# Designing a minibinder against a P27 family phage terminase small subunit

The most distinctive residue at this site is a tryptophan on one of the target's helices, with aliphatic and charged side chains nearby. The target is a P27 family phage terminase small subunit from Desulfosarcinaceae, possibly just one domain of it, and the binder is a 63-residue helical miniprotein. All structures and binding outcomes here are computational predictions, and none comes from an assay.

Target sequence: MKPNPKWHKETTQFFKTLHQTWQFPDDEQRVVMATCQNLDLFWKATDQIEQAGMTFVTEAGLVRKHPACEIAKNAWAGFLAGCRLLGICQPEPDPKRGVGRPPGPGKQFAR

Starting binder: MTLRERFLAFTPEQQRIAREMVREFKKNGKLSFKTMLKTANLYERMSQEDQDIHFDILLAGVQ

Computed backbone of the complex, before any changes:
Amino acid sequence: MKPNPKWHKETTQFFKTLHQTWQFPDDEQRVVMATCQNLDLFWKATDQIEQAGMTFVTEAGLVRKHPACEIAKNAWAGFLAGCRLLGICQPEPDPKRGVGRPPGPGKQFAR
Amino acid sequence: MTLRERFLAFTPEQQRIAREMVREFKKNGKLSFKTMLKTANLYERMSQEDQDIHFDILLAGVQ
């Protein structure tokens, strides 16, 4: 499974950490990719918010919300839902960072 | 209700995780792998409306 080359670097890092931590069966690969796509939208939207600000005040005193705020919210919700579908939402997940750790029995055996 | 009033109505766990997200985002410019998965666990037990409010609190806090 290869990360999308257009992904934000934080999305790619999450994808790599995810596959270093767990082994996902073929029928979950689409969920993995959708989960990472939502995370990617989240990071790109937060970059836009950081650059443009979440709100600004016009000379008339109107507060305007940046459209990327809703994109980030929806993408974050989709990302977290994907994590739940993958069964990786442990209160204290203990993924070992680093290459070479064997895939654990993981979320699949807890069925 | 204000975002502060809504935050104070959340459980201690919901408040703690929101504070952790804000702290990590402001300090590191990103969220850790562990924090993202803890938030997913938390949201599993929340309504969509509460999830939206929780996210709004994050955005307001990192401003």
């Amino acid at each position: 499974m290869k990360p999308n080359p257009k992904w934000h670097k934080e999305t790619t890092q999450f994808f790599k950490t995810l596959h270093q931590t767990w082994q996902f069966p073929d029928d979950e690969q689409r969920v993995v990719m959708a989960t990472c796509q939502n995370l990617d939208l989240f990071w790109k939207a937060t970059d836009q918010i950081e650059q443009a600000g979440m709100t600004f005040v016009t000379e008339a005193g109107l507060v305007r919300k940046h459209p990327a705020c809703e994109i980030a919210k929806n993408a974050w919700a989709g990302f977290l839902a994907g994590c739940r579908l993958l069964g990786i939402c442990q209160p204290e997940p203990d993924p070992k960072r680093g290459v070479g750790r064997p895939p654990g029995p993981g979320k699949q055996f807890a069925r | 209700m204000t975002l502060r009033e809504r935050f104070l109505a959340f459980t201690p766990e919901q408040q703690r995780i929101a504070r952790e997200m804000v702290r990590e985002f402001k300090k590191n410019g990103k969220l850790s792998f562990k924090t993202m998965l803890k938030t997913a666990n938390l949201y599993e037990r929340m309504s969509q409306e509460d999830q939206d409010i929780h996210f709004d609190i994050l955005l307001a806090g990192v401003q």

That tryptophan is the target's Trp76. Mutations are always in the binder, and each candidate is built on and compared with the best design so far, which I call the reference.

## Helices 3 and 4 and the nearby loop

If we introduce leucine 59 to valine, the model predicts looser binding. Leu59, on binder helix 4, rests against target Met54 and Cys69, while valine reaches only Met54. A shorter, beta-branched side chain probably fits this spot less well and is less comfortable in a helix.

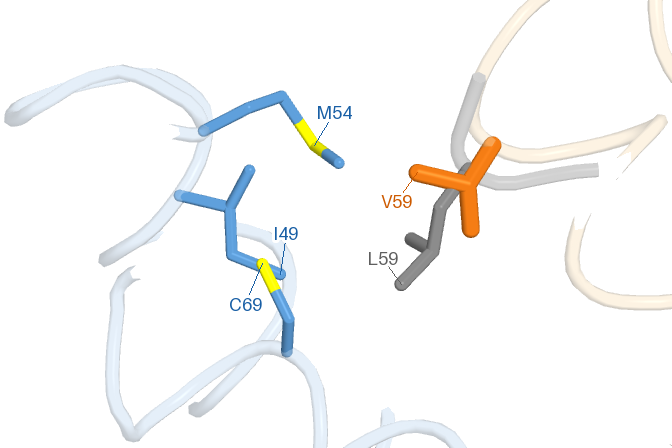
Leucine 59 to valine near target Ile49, Met54 and Cys69, with the old side chain gray, the new one orange and target residues blue. Here and below, any dashes link polar atoms that lie close in one sampled model; the description keeps to bonds found in a majority of the models.

For lysine 34 to asparagine, leucine 37 to arginine and tyrosine 43 to histidine, all on helix 3, the computed result is much weaker binding. Leu37 sits among target Phe14, Trp22, Cys83 and Ile88. Arginine keeps only Trp22 of these, and hydrogen bonds to the target backbone at Ile88 and Gln90. Asn34 lets go of target Pro93, while His43 still meets target Leu80. I suspect the charge in a greasy pocket, though the three mutations cannot be separated.

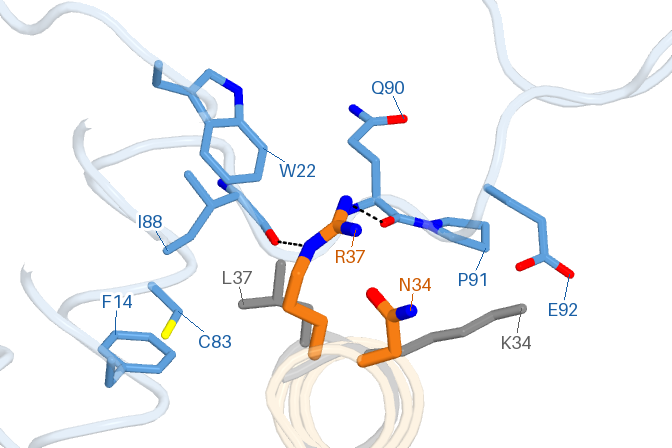
Leucine 37 to arginine and lysine 34 to asparagine, with target Phe14, Trp22, Cys83, Ile88 and Gln90.

If leucine 37 to tyrosine and phenylalanine 55 to tyrosine go ahead, the reference is expected to remain the better binder by far. The model cannot place this candidate reliably, so its contacts are unknown. Both original residues sit in close packing, Phe55 against target Phe42, Ala72, Lys73 and Trp76, and either site might lack room for a tyrosine.

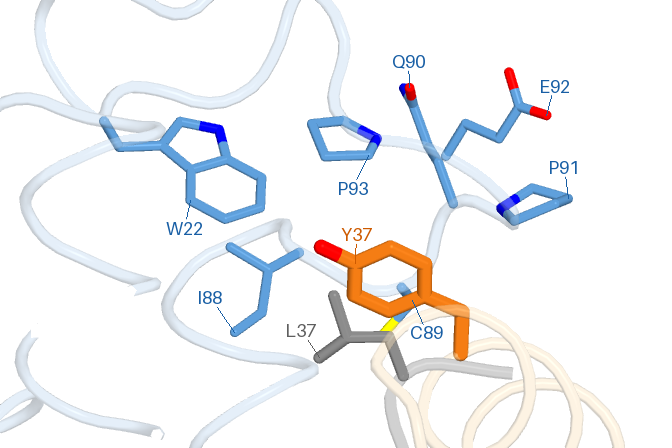
Leucine 37 to tyrosine, with target Trp22, Ile88, Cys89 and Gln90.

By the model's reckoning, the candidate with glycine 29 to lysine and glutamate 44 to aspartate binds about as well as the reference. Lys29, in the loop before helix 3, forms a salt bridge with target Glu50, and Asp44 turns a contact with target Arg84 into another. Meanwhile, binder Met36 loses target Trp76 and binder Ala40 loses target Leu80. The charge pairs may just offset the lost packing, and neither mutation is kept.

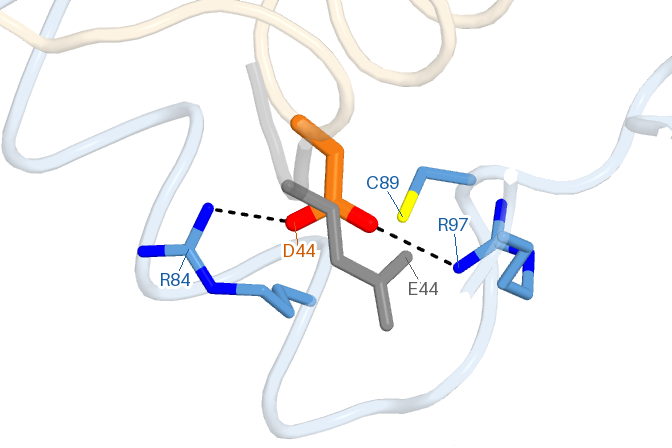
Glutamate 44 to aspartate, with target Arg84, Cys89 and Arg97.

## The face around target Trp76

If we introduce tyrosine 43 to tryptophan and leucine 58 to methionine, we see tighter predicted binding. Tyr43 touches only target Leu80, whereas the larger indole also covers target Trp76 and Ala77. Position 58, on helix 4, has no consistent contact before or after, though its neighbor Leu59 gains target Ile49. The broader ring is the likelier explanation, but it is not tested alone. Both mutations enter the reference.

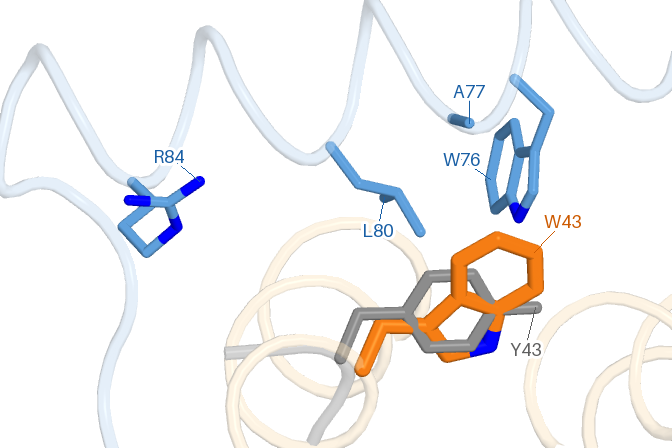
Tyrosine 43 to tryptophan, with target Trp76, Ala77, Leu80 and Arg84.

Phenylalanine 55 to leucine gives far weaker computed binding. Leucine holds on to target Lys73 and Trp76 but loses Phe42 and Ala72. Elsewhere, binder Met21 slips off target Trp76 and the salt bridges rearrange. This single mutation suggests that being hydrophobic is not enough here: the site seems to need the reach and flat shape of a phenyl ring.

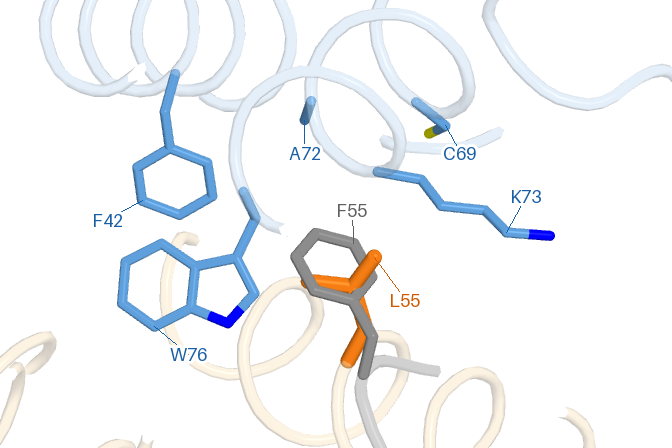
Phenylalanine 55 to leucine, with target Phe42, Ala72, Lys73 and Trp76.

If glutamate 13 to tryptophan, arginine 16 to glutamine and leucine 37 to glutamine go ahead, the reference should, on prediction, stay the better binder. On helix 2, Trp13 finds a new contact with target Glu92, while position 16 stays off the interface. Gln37 gives up packing with target Trp22, Cys83 and Ile88, leaving a hydrogen bond between its backbone and that of target Gln90. Once again, a polar residue appears to be a poor trade for this leucine.

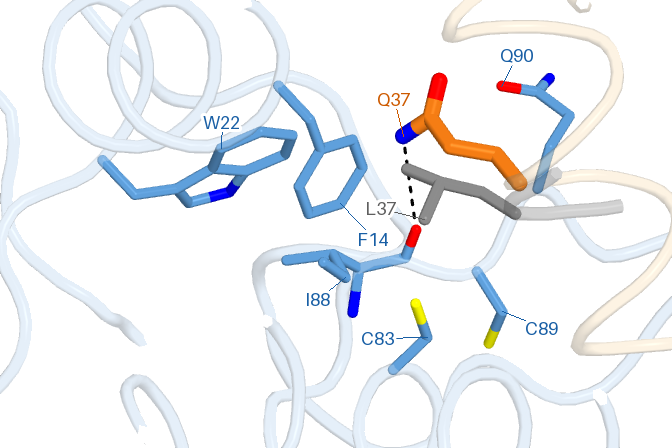
Leucine 37 to glutamine, with target Trp22, Cys83, Ile88 and Gln90.

The model rates the candidate with threonine 39 to serine and tryptophan 43 to arginine a weaker binder than the reference. Thr39, on helix 3, lies against target Trp76 and Leu80, which serine only grazes. Arg43 keeps target Ala77 and Leu80 but loses Trp76. Both mutations thin the cover over that tryptophan, a plausible shared cause.

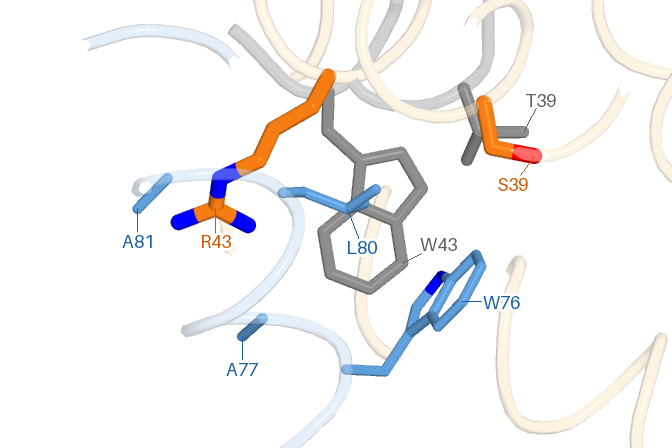
Tryptophan 43 to arginine and threonine 39 to serine, with target Trp76, Ala77 and Leu80.

## Helix 2 and the binder's tail

If we introduce glutamate 13 to aspartate and arginine 16 to proline, we get much looser modelled binding. Neither position holds a stable target contact, before or after, so direct contacts do not explain it. Proline lacks the backbone NH that a helix needs and may distort helix 2. Farther away, binder Phe25 loses target Thr46, and binder Asp56 loses its salt bridge to target Lys73.

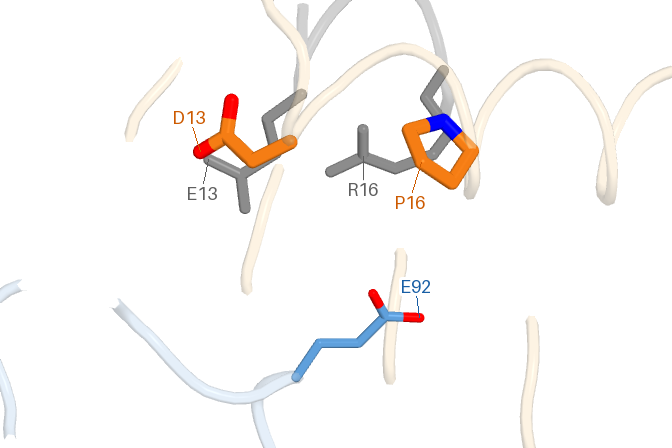
Glutamate 13 to aspartate and arginine 16 to proline, with target Glu92.

Computed binding for arginine 16 to glutamine with glutamine 63 to glutamate is essentially unaltered. The terminal residue loses its contact with target Met54, while binder Asp56 gains a salt bridge with target Lys65. Gln16 again stays clear of the target, and its apparent harmlessness suggests that the earlier trouble at this position is not simply the loss of arginine. The reference stays.

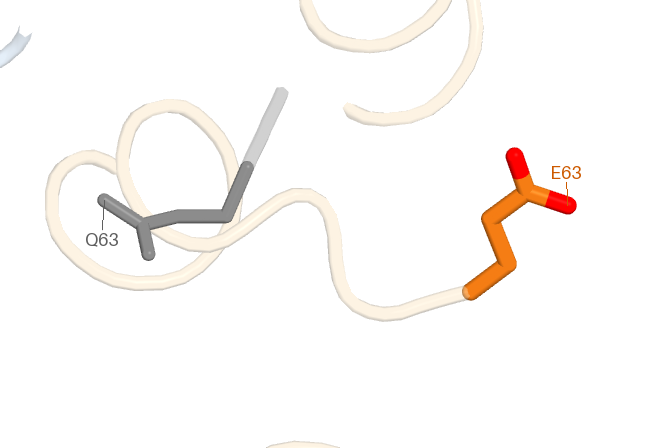
Glutamine 63 to glutamate, with the old binder laid onto the new pose and no target residue close enough to draw.

## The middle of helix 3 and its neighbors

If methionine 36 to leucine, alanine 40 to tryptophan and tryptophan 43 to tyrosine go ahead, the reference is predicted to be much the better binder. Leu36 keeps target Phe14, Trp76 and Phe79 and adds Leu39 and the target's own Trp43. Trp40 extends beyond alanine's partners, target Leu80 and Cys89, to Cys83, Arg84 and Ile88, and hydrogen bonds to the Leu80 backbone. Tyr43 drops target Ala77, and binder Glu44 leaves target Arg84. The extra contacts do not explain the outcome, but a bulky residue at 40 may wedge the helices apart.

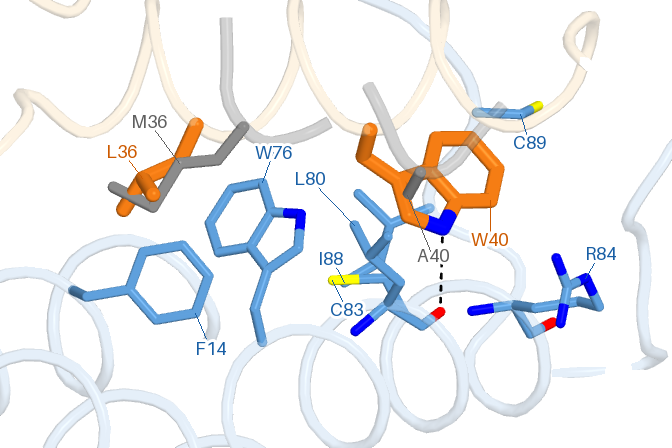
Alanine 40 to tryptophan and methionine 36 to leucine, with target Phe14, Trp76, Leu80, Cys83 and Arg84.

By the model's reckoning, methionine 21 to leucine makes a stronger binder than the reference. Both side chains reach from helix 2 to target Trp76, and binder Leu31 now also meets target Phe42. Leucine is less flexible and may give up less freedom on packing, though the contacts alone say little. This becomes the reference.

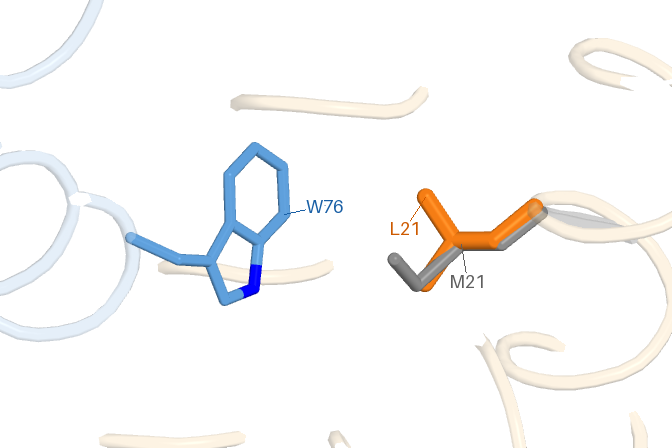
Methionine 21 to leucine, with target Trp76.

If we introduce asparagine 41 to glutamate, predicted binding holds steady. Asn41, on helix 3, lies along the target loop at Cys89, Gln90 and Pro91, and glutamate keeps the first two. This edge seems to tolerate a charge, but the mutation is not carried forward.

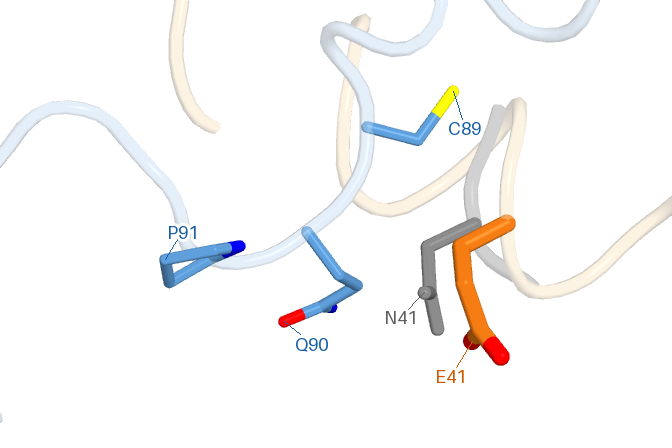
Asparagine 41 to glutamate, with target Cys89, Gln90 and Pro91.

For glycine 29 to tryptophan, leucine 31 to methionine and alanine 40 to valine, the calculation gives far weaker binding. Trp29 gains target Thr46, Ile49 and Glu50, and Val40 adds target Cys83. Met31 keeps target Trp43 and Trp76 but loses Phe42, and binder Leu21 comes off Trp76. Crowding at 40 is again plausible, although the two loop mutations could equally be responsible.

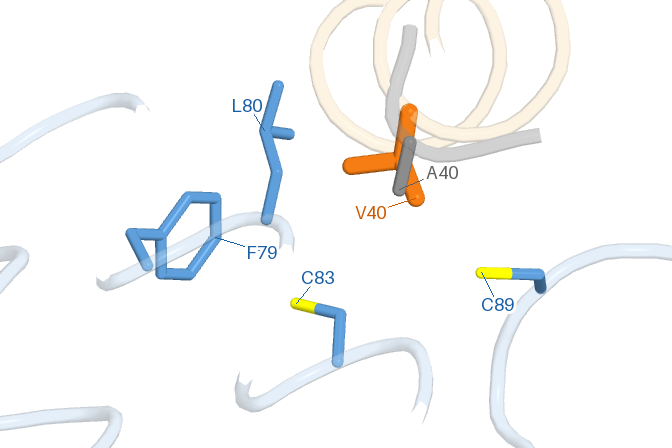
Alanine 40 to valine, with target Phe79, Leu80, Cys83 and Cys89.

If asparagine 41 to tyrosine goes ahead, the reference is expected to remain the better binder. Tyrosine touches the same target residues, Cys89, Gln90 and Pro91. The losses are remote: binder Leu21, Leu31 and Trp43 part from target Trp76, Phe42 and Ala77, respectively. The large ring may nudge the whole binder out of its seat.

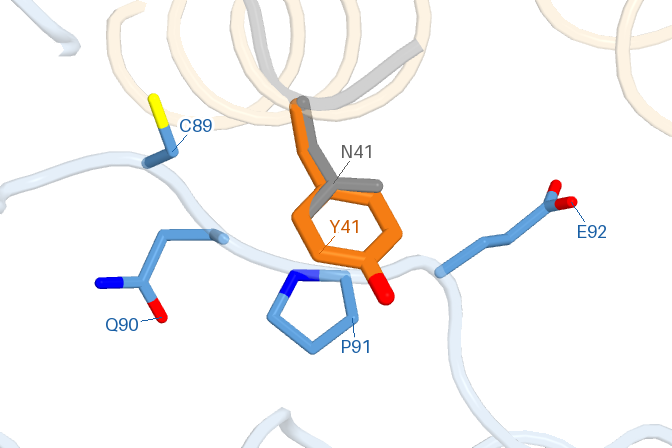
Asparagine 41 to tyrosine, with target Cys89, Gln90, Pro91 and Glu92.

## The flanks of the hydrophobic patch

The model rates the candidate with phenylalanine 25 to methionine, phenylalanine 33 to methionine and glutamate 44 to arginine a stronger binder than the reference. Met25, on helix 2, keeps target Trp43 but gives up Phe42 and Thr46. Met33, on helix 3, meets the same target Phe14, Thr17, Leu18 and Trp22 as the ring it replaces. Arg44 still lies against target Arg84 despite their like charges. The contacts offer no clear reason for the gain, though flexible methionines may settle in more easily. All three mutations are kept.

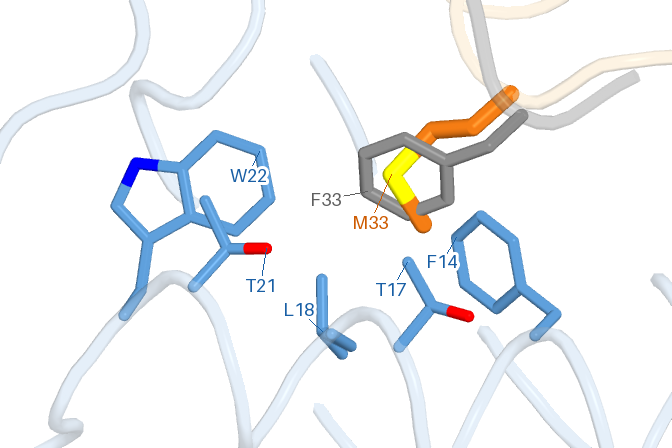
Phenylalanine 33 to methionine, with target Phe14, Thr17, Leu18 and Trp22.

If we introduce asparagine 41 to histidine, tryptophan 43 to tyrosine and leucine 59 to methionine, modelled binding stays about level. His41 reaches target Pro91, where asparagine now only brushes Cys89. Tyr43 loses target Ala77 but keeps Leu80 and Trp76, hydrogen bonding to the latter. Met59 retains target Ile49 while losing Met54 and Cys69, and binder Met58 gains target Trp76. Gains and losses may cancel, and the reference stands.

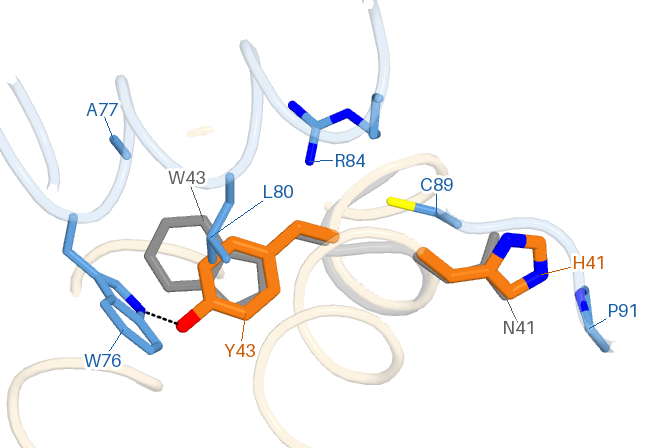
Tryptophan 43 to tyrosine and asparagine 41 to histidine, with target Trp76, Ala77, Leu80 and Pro91.

## What this target wants from a binder

The best design overall carries Leu21, Met25, Met33, Trp43, Arg44 and Met58. It is predicted to bind far better than the starting design, and its interface is modelled with confidence.

Final binder: MTLRERFLAFTPEQQRIARELVREMKKNGKLSMKTMLKTANLWRRMSQEDQDIHFDIMLAGVQ

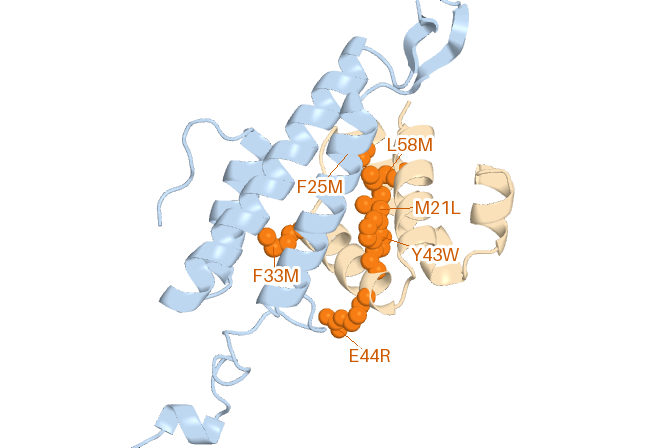
The final complex, with the target pale blue, the binder pale orange and side chains that differ from the start as orange spheres.

The predictions favor a close hydrophobic collar around target Trp76, made of binder Leu21, Leu31, Met36, Thr39, Trp43 and Phe55. Single mutations support phenylalanine over leucine at 55, leucine over methionine at 21, and leucine over valine at 59. Position 43 appears to want a large aromatic, with tryptophan in the best design and tyrosine tolerated in one combination.

On the flank by target Trp22, the predictions favor leucine at 37 and accept methionine at 33, and beside target Leu80 they favor alanine at 40. That evidence comes from combined mutations, so it is less certain. The rim looks more forgiving: binder Asp56 pairs with target Lys73, but position 44 takes either charge and position 41 accepts glutamate.

The modelled results argue against polar or bulky replacements at 37, larger residues at 40, tyrosine at 41 and proline within helix 2. Extra salt bridges or contacts do not reliably improve predicted binding, so check first that a mutation preserves the fit around target Trp76.